Researcher: The starting design is a nanobody against a mannose-6-phosphate isomerase-like protein of the cupin superfamily, from Kribbella.

Nanobody: QVQLVESGGGLVRTGGSLRLSCAASGSDFTIILFKWYRQAPGLQREWIATIYRDGRTRYASSVEGRFTGSRENEETVYLYLNNLEPEDTAVYYCEVYLGETNEIYWGQGTQVTVSS

Target: MTNEPIDLRAVLKTFDELWSPRIAARINDYDVRVTHVAGSYIWHVHETTDEFFLVLEGELSIALRDPDERVVSLTPGTVFVVPRGVYHRPFSDAGADIVVIDPAGTPTTGDTHDTLPDHIRTSTGIPLD

The two are predicted to dock like this:
Amino acid sequence: MTNEPIDLRAVLKTFDELWSPRIAARINDYDVRVTHVAGSYIWHVHETTDEFFLVLEGELSIALRDPDERVVSLTPGTVFVVPRGVYHRPFSDAGADIVVIDPAGTPTTGDTHDTLPDHIRTSTGIPLD
Amino acid sequence: QVQLVESGGGLVRTGGSLRLSCAASGSDFTIILFKWYRQAPGLQREWIATIYRDGRTRYASSVEGRFTGSRENEETVYLYLNNLEPEDTAVYYCEVYLGETNEIYWGQGTQVTVSS
């Protein structure tokens, strides 16, 4: 057995860390990442890549500077793609489980970001065992 | 400033039950989530439960089905420990995360001892 369906909710039960995406699958040169989120992430940008967001559970908001500041809100089953070059800050007051699709090796903190708080660390995704 | 007080620990026989509580004080911050951890002597601290602001809960596989977390209000959570076994003996810690300030606070812990 070399390729089986992956239950994303089962993957999400294997870890508790916030903002620490696991690579659930790969398609072409893109990671399909899943993560728990709560509170506010940092403002960051991916200069050359778009970033895909899908909410599985809970609610996610994304603050954008595009070019003026605005906020989009995502509920379960909702998709939003942050265009390359757009500064953004994901946040969730109630917490959420989300899917993020980025090119493999994309850091969670982007190409440019604010100074990292102690409890936010840059990640390029953690492979499943 | 946030201060945490865990309580409800004690000595209980195998198969018994306890209710732990974690109460936060300090009114200037929003607590996004509470987490419960435990640490037995000589072992690493183990995550056991997360309780979100909206009341959703998640559990480690080692305690799922036996332990239940609940959120009483914005500042207080409980952890119900059922069908306790000697292997559950540990100091139980509460942690809070303040999303807007990115601060994490820990309690001092409460001892749970399960006798055979």

How does it sit?

Modeller: Numbering sequentially along each chain, the binder's Leu33 and Tyr97 rest on target Leu18, and its Ile32 on Ala38, Gly39 and Asp93. In CDR2, Tyr52, Asp54 and Arg56 meet the target's Ala94–Gly95 stretch, while Arg58 hydrogen-bonds to His36. Binder Lys35 and Glu64 form salt bridges with target Asp16 and Lys13, and framework Trp47 lies against Asp16. All structures and binding effects here are computed, not measured, and may be mistaken.

Researcher: What does Tyr97 to Leu do in CDR3?

Modeller: It is predicted to boost binding, and becomes the incumbent. The side chain trades target Leu18 for Ala38, while binder Arg56 reaches target Glu57 and binder Asn102 bonds to the Ser40 backbone. A smaller hydrophobic group may let the loop settle better.

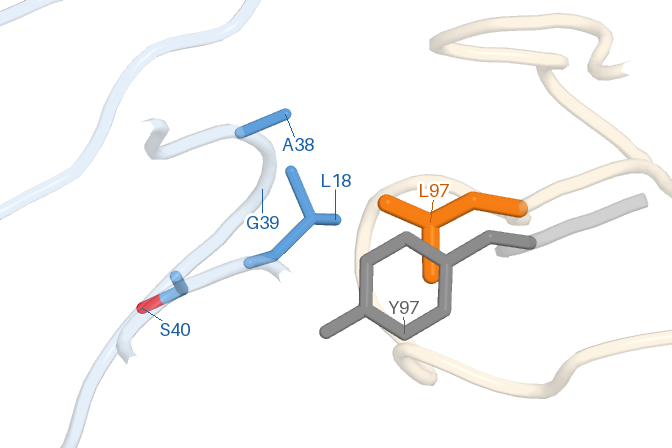
Tyr97 to Leu near Leu18 and Ala38, with the old side chain gray, the new orange and target residues blue. These views use one predicted model apiece and draw its polar contacts as dashes; some don't hold up in repeat predictions, and the text doesn't count them.

Researcher: And Asn102 to Arg, also in CDR3?

Modeller: That candidate is much less likely to bind, by the model. Asparagine hydrogen-bonds to both target His119 and the Ser40 backbone. Arginine keeps Ser40 but loses His119, perhaps being too long to bridge them.

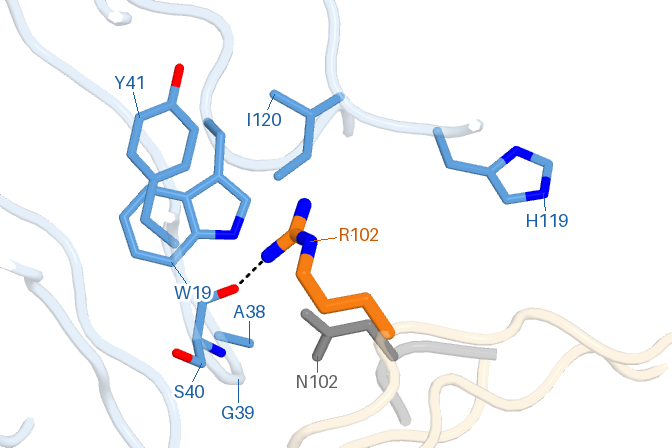
Asn102 to Arg beside target Ser40 and His119.

Researcher: What about Leu97 to Val?

Modeller: It is predicted to diminish binding. Valine leaves target Ala38 and only grazes Leu18, probably for lack of reach. Binder Ile32 also loses target Asp93.

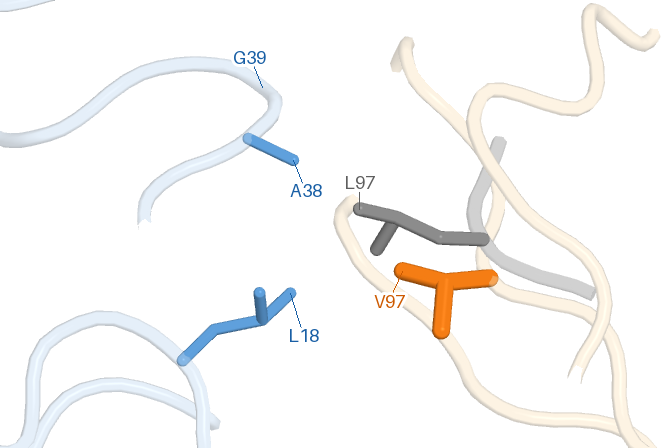
Leu97 to Val near target Leu18 and Ala38.

Researcher: And Leu97 to Phe?

Modeller: Binding is again predicted to diminish, so leucine stays. The ring touches more of the target, covering Leu18, Ala38 and Gly39. Since tyrosine also trails leucine, shape seems to matter more here than coverage.

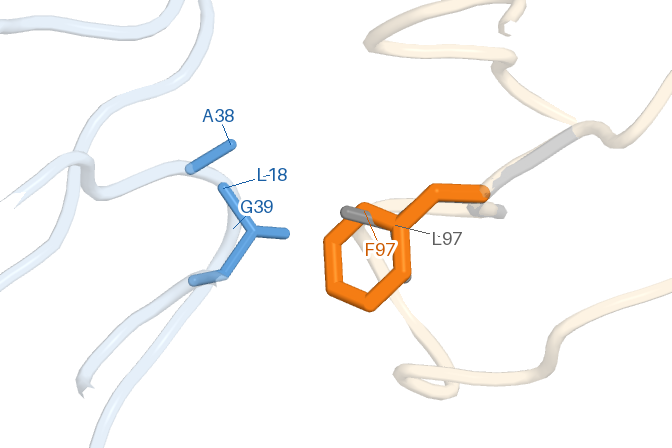
Leu97 to Phe with target Leu18, Ala38 and Gly39.

Researcher: How does Arg53 to Leu fare in CDR2?

Modeller: The model makes it less likely to bind. Both side chains merely brush target Asp93, and binder Arg56 even gains a salt bridge to Glu57, so contacts explain little. Removing positive charge near an aspartate may be the cost.

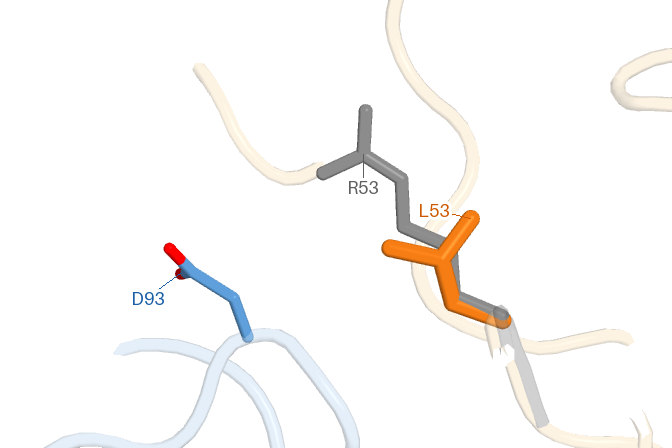
Arg53 to Leu near target Asp93.

Researcher: What about Gly99 to Lys in CDR3?

Modeller: This is predicted to boost binding, giving a new incumbent. Glycine has no lasting target contact, whereas lysine lies against Asp93 and forms a salt bridge, plausibly the source of the gain.

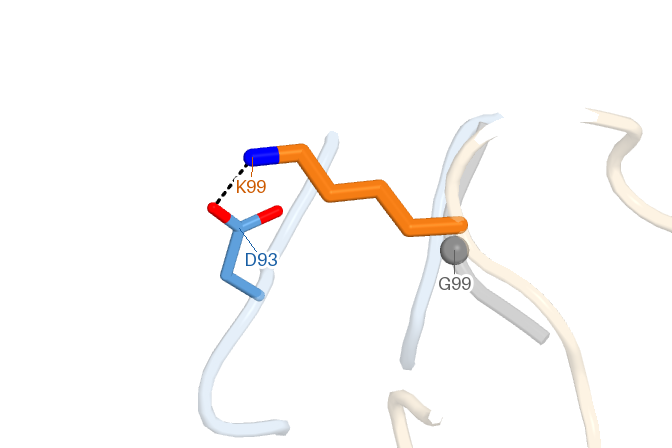
Gly99 to Lys beside target Asp93.

Researcher: And Ile104 to His, further along that loop?

Modeller: Predicted binding is essentially unchanged, and the incumbent stands. Either residue rests on target His119. Binder Asn102 gains contacts with Ser40 and His119, perhaps offsetting those that binder Ile32 loses with Ala38 and Gly39, and Leu97 with His119.

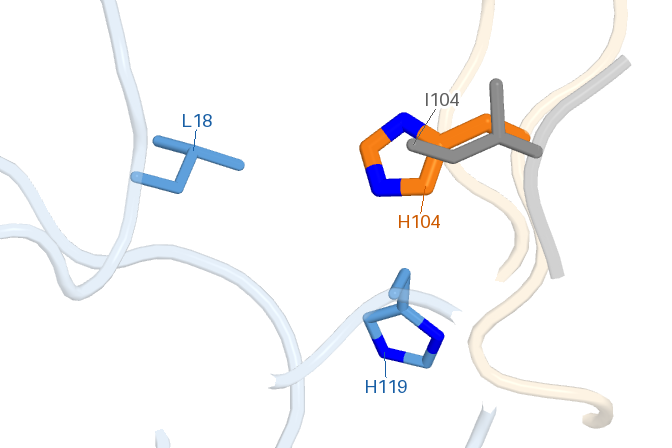
Ile104 to His near target Leu18 and His119.

Researcher: Suppose Ile104 to His comes with Asp28 to Ser in CDR1?

Modeller: The pair is more likely to bind, by the model, and both mutations join the incumbent. Contacts shift much as with His104 alone, and neither residue at 28 steadily touches the target. Because His104 alone is neutral, Ser28 appears to help, at least in this pairing, though the contacts do not show how.

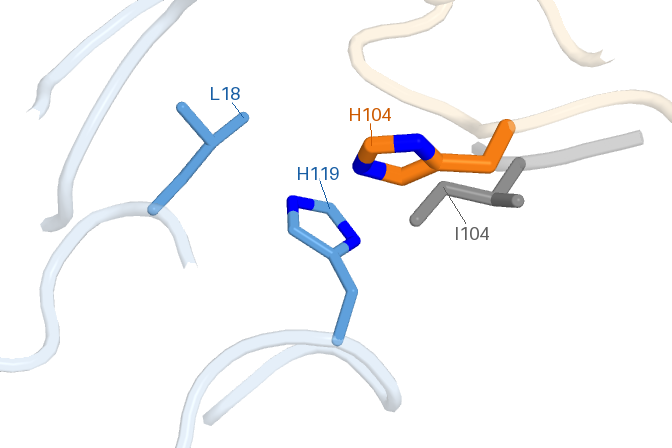
Ile104 to His, from the paired candidate, near target Leu18 and His119.

Researcher: What happens with Lys99 to His?

Modeller: It is predicted to diminish binding sharply. The salt bridge to target Asp93 becomes a hydrogen bond, and binder Asn102 loses its backbone bond to His119. Histidine is shorter and mostly uncharged, which suggests that lysine's charge and reach matter.

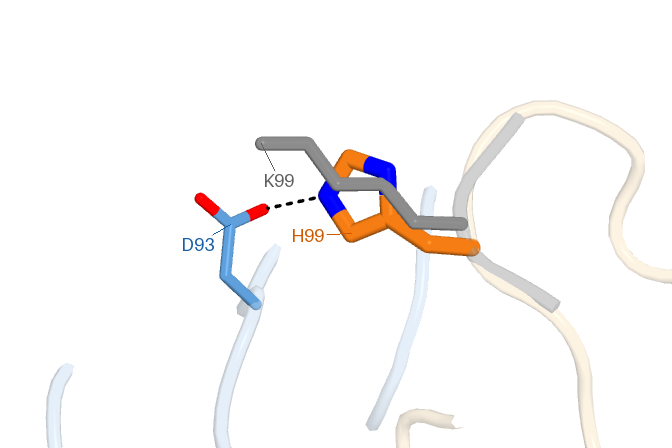
Lys99 to His beside target Asp93.

Researcher: And Arg58 to Phe in CDR2?

Modeller: By the model, this candidate is far less likely to bind. In the incumbent, arginine lies against target His36 and hydrogen-bonds to it and to the Phe15 backbone. Phenylalanine's ring cannot make those bonds and only skims target Asp97.

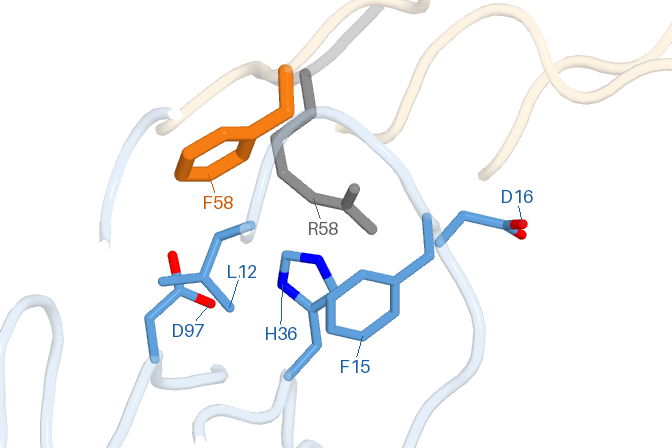
Arg58 to Phe among target Phe15, His36 and Asp97.

Researcher: What does Leu33 to Phe do in CDR1?

Modeller: It is predicted to diminish binding greatly. The ring keeps target Leu18 and adds Ala38, but binder Arg56 loses Glu57, His104 loses His119, and Asn102 loses its backbone bond there. The extra bulk may push the binder out of position.

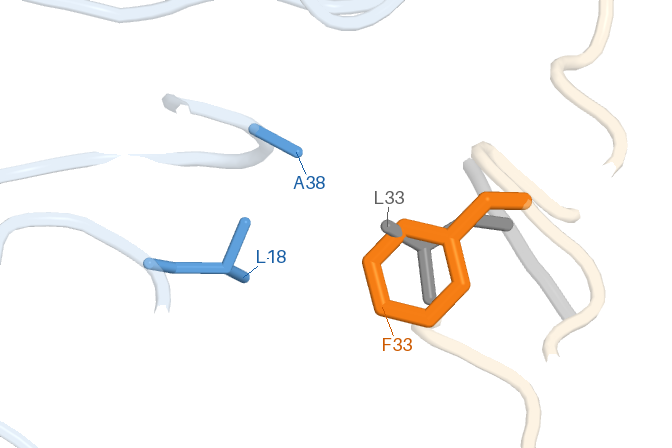
Leu33 to Phe near target Leu18 and Ala38.

Researcher: How about Ile32 to Leu in CDR1, together with Arg53 to Leu?

Modeller: Together they are less likely to bind, by the model. Both leucines contact target Asp93, while binder Arg56 leaves Glu57 and Asn102 loosens at Ser40 and His119. Leu53 fares poorly alone on an earlier incumbent, so Leu32's share is unclear.

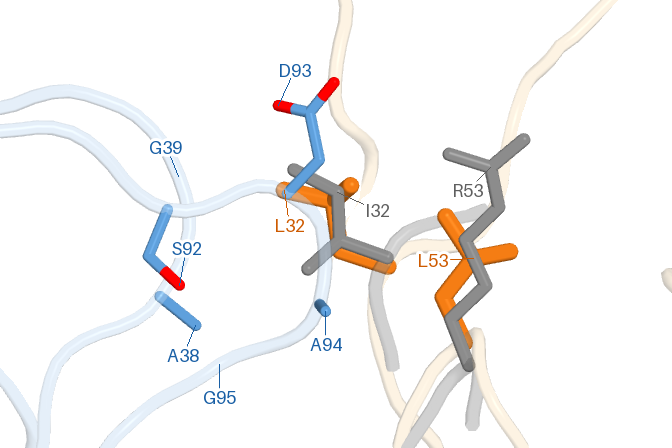
Ile32 to Leu and Arg53 to Leu around target Asp93 and Ala94.

Researcher: And Arg58 to Asn?

Modeller: Binding is predicted to diminish steeply. Asparagine only grazes target Leu12, Lys13 and His36. Though polar, it is probably too short to reproduce arginine's bonds to Phe15 and His36.

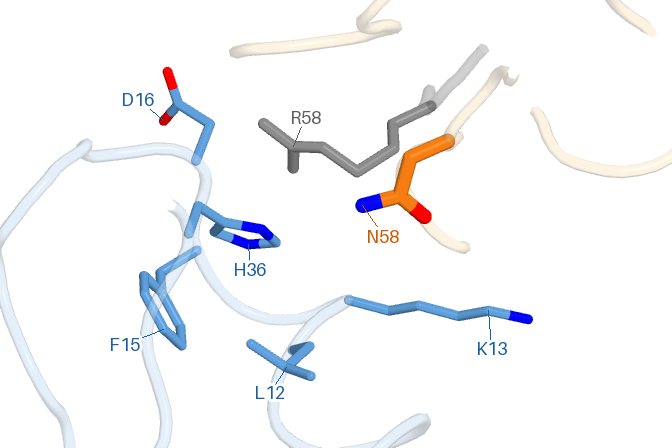
Arg58 to Asn near target Leu12, Lys13, Phe15 and His36.

Researcher: What about Asn102 to Gly?

Modeller: The model finds it much less likely to bind. The backbone bond to target His119 survives, but the hold on Ser40 goes, and binder His104 leaves His119. Glycine may also make the loop too flexible.

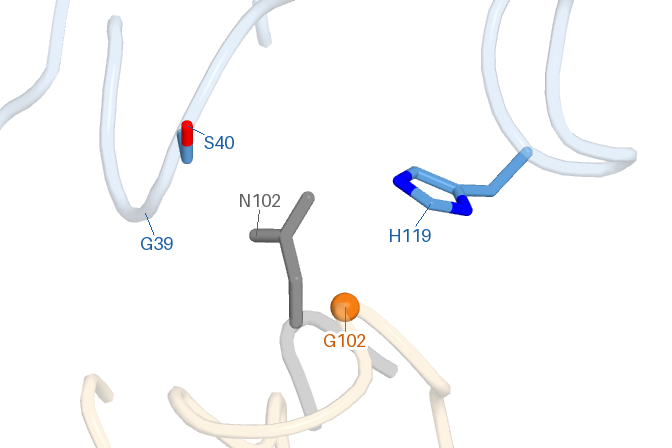
Asn102 to Gly beside target Ser40 and His119.

Researcher: And Arg56 to Lys with Arg58 to Pro?

Modeller: That pair is predicted to diminish binding severely. The arginines normally bond to target Ala94, Gly95, Phe15 and His36, but this candidate has no reliable placement, so its contacts are unknown. Proline could distort the backbone, though neither mutation can be singled out.

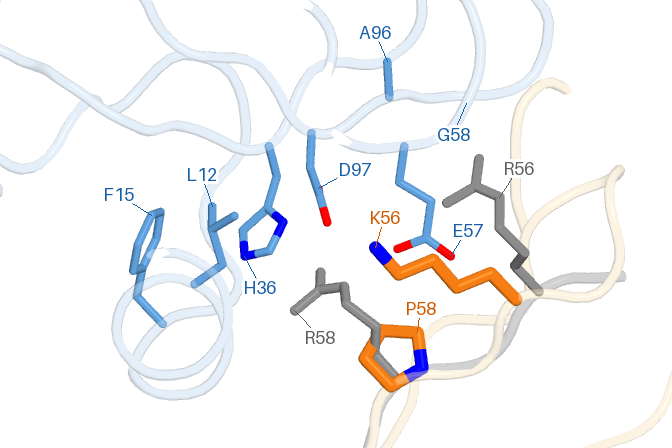
Arg56 to Lys and Arg58 to Pro, laid onto the incumbent's pose near target His36 and Glu57.

Researcher: How does Arg58 to Tyr fare?

Modeller: It is less likely to bind, by the model. Tyrosine rests on target Lys13 and His36 and hydrogen-bonds to target Asp97, but arginine's bonds vanish, as does binder Glu64's salt bridge to Lys13. The hydroxyl may explain why it suffers less than phenylalanine.

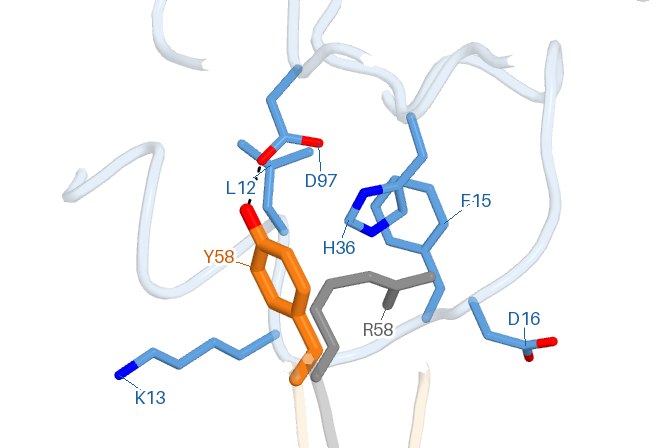
Arg58 to Tyr among target Lys13, His36 and Asp97.

Researcher: And Arg58 to Lys?

Modeller: This too is predicted to diminish binding. Lysine forms a salt bridge with target Asp97 but abandons Phe15 and His36. Charge alone seems insufficient: arginine's broad guanidinium group can bond in several directions at once.

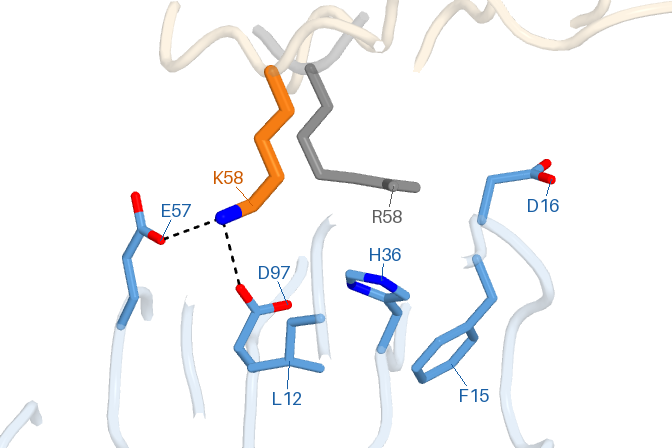
Arg58 to Lys near target Phe15, His36 and Asp97.

Researcher: Which design comes out best?

Modeller: The incumbent carrying Asp28 to Ser, Tyr97 to Leu, Gly99 to Lys and Ile104 to His. By the model, it is far more likely to bind than the start, and its interface is confidently predicted.

Sequence: QVQLVESGGGLVRTGGSLRLSCAASGSSFTIILFKWYRQAPGLQREWIATIYRDGRTRYASSVEGRFTGSRENEETVYLYLNNLEPEDTAVYYCEVLLKETNEHYWGQGTQVTVSS

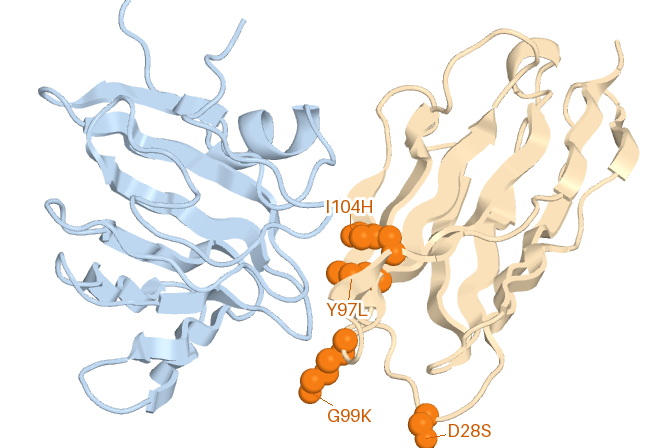
The final complex, target pale blue and binder pale orange, with changed side chains as orange spheres.

Researcher: So what does this target want from a binder?

Modeller: The predictions favor arginine at binder position 58 for target His36 and the Phe15 backbone, lysine at 99 for Asp93, and asparagine at 102 to link Ser40 and His119. They prefer leucines at 33 and 97 against Leu18 and Ala38, and Ser28 paired with His104. Binder Arg56 bonds to the Ala94 and Gly95 backbone, and Lys35 and Glu64 pair with Asp16 and Lys13, though none is varied alone. The predictions argue against aromatic rings at 33 or 97, valine at 97, leucine at 53, and giving up the polar contacts of 58, 99 or 102, even for a side chain that finds new partners.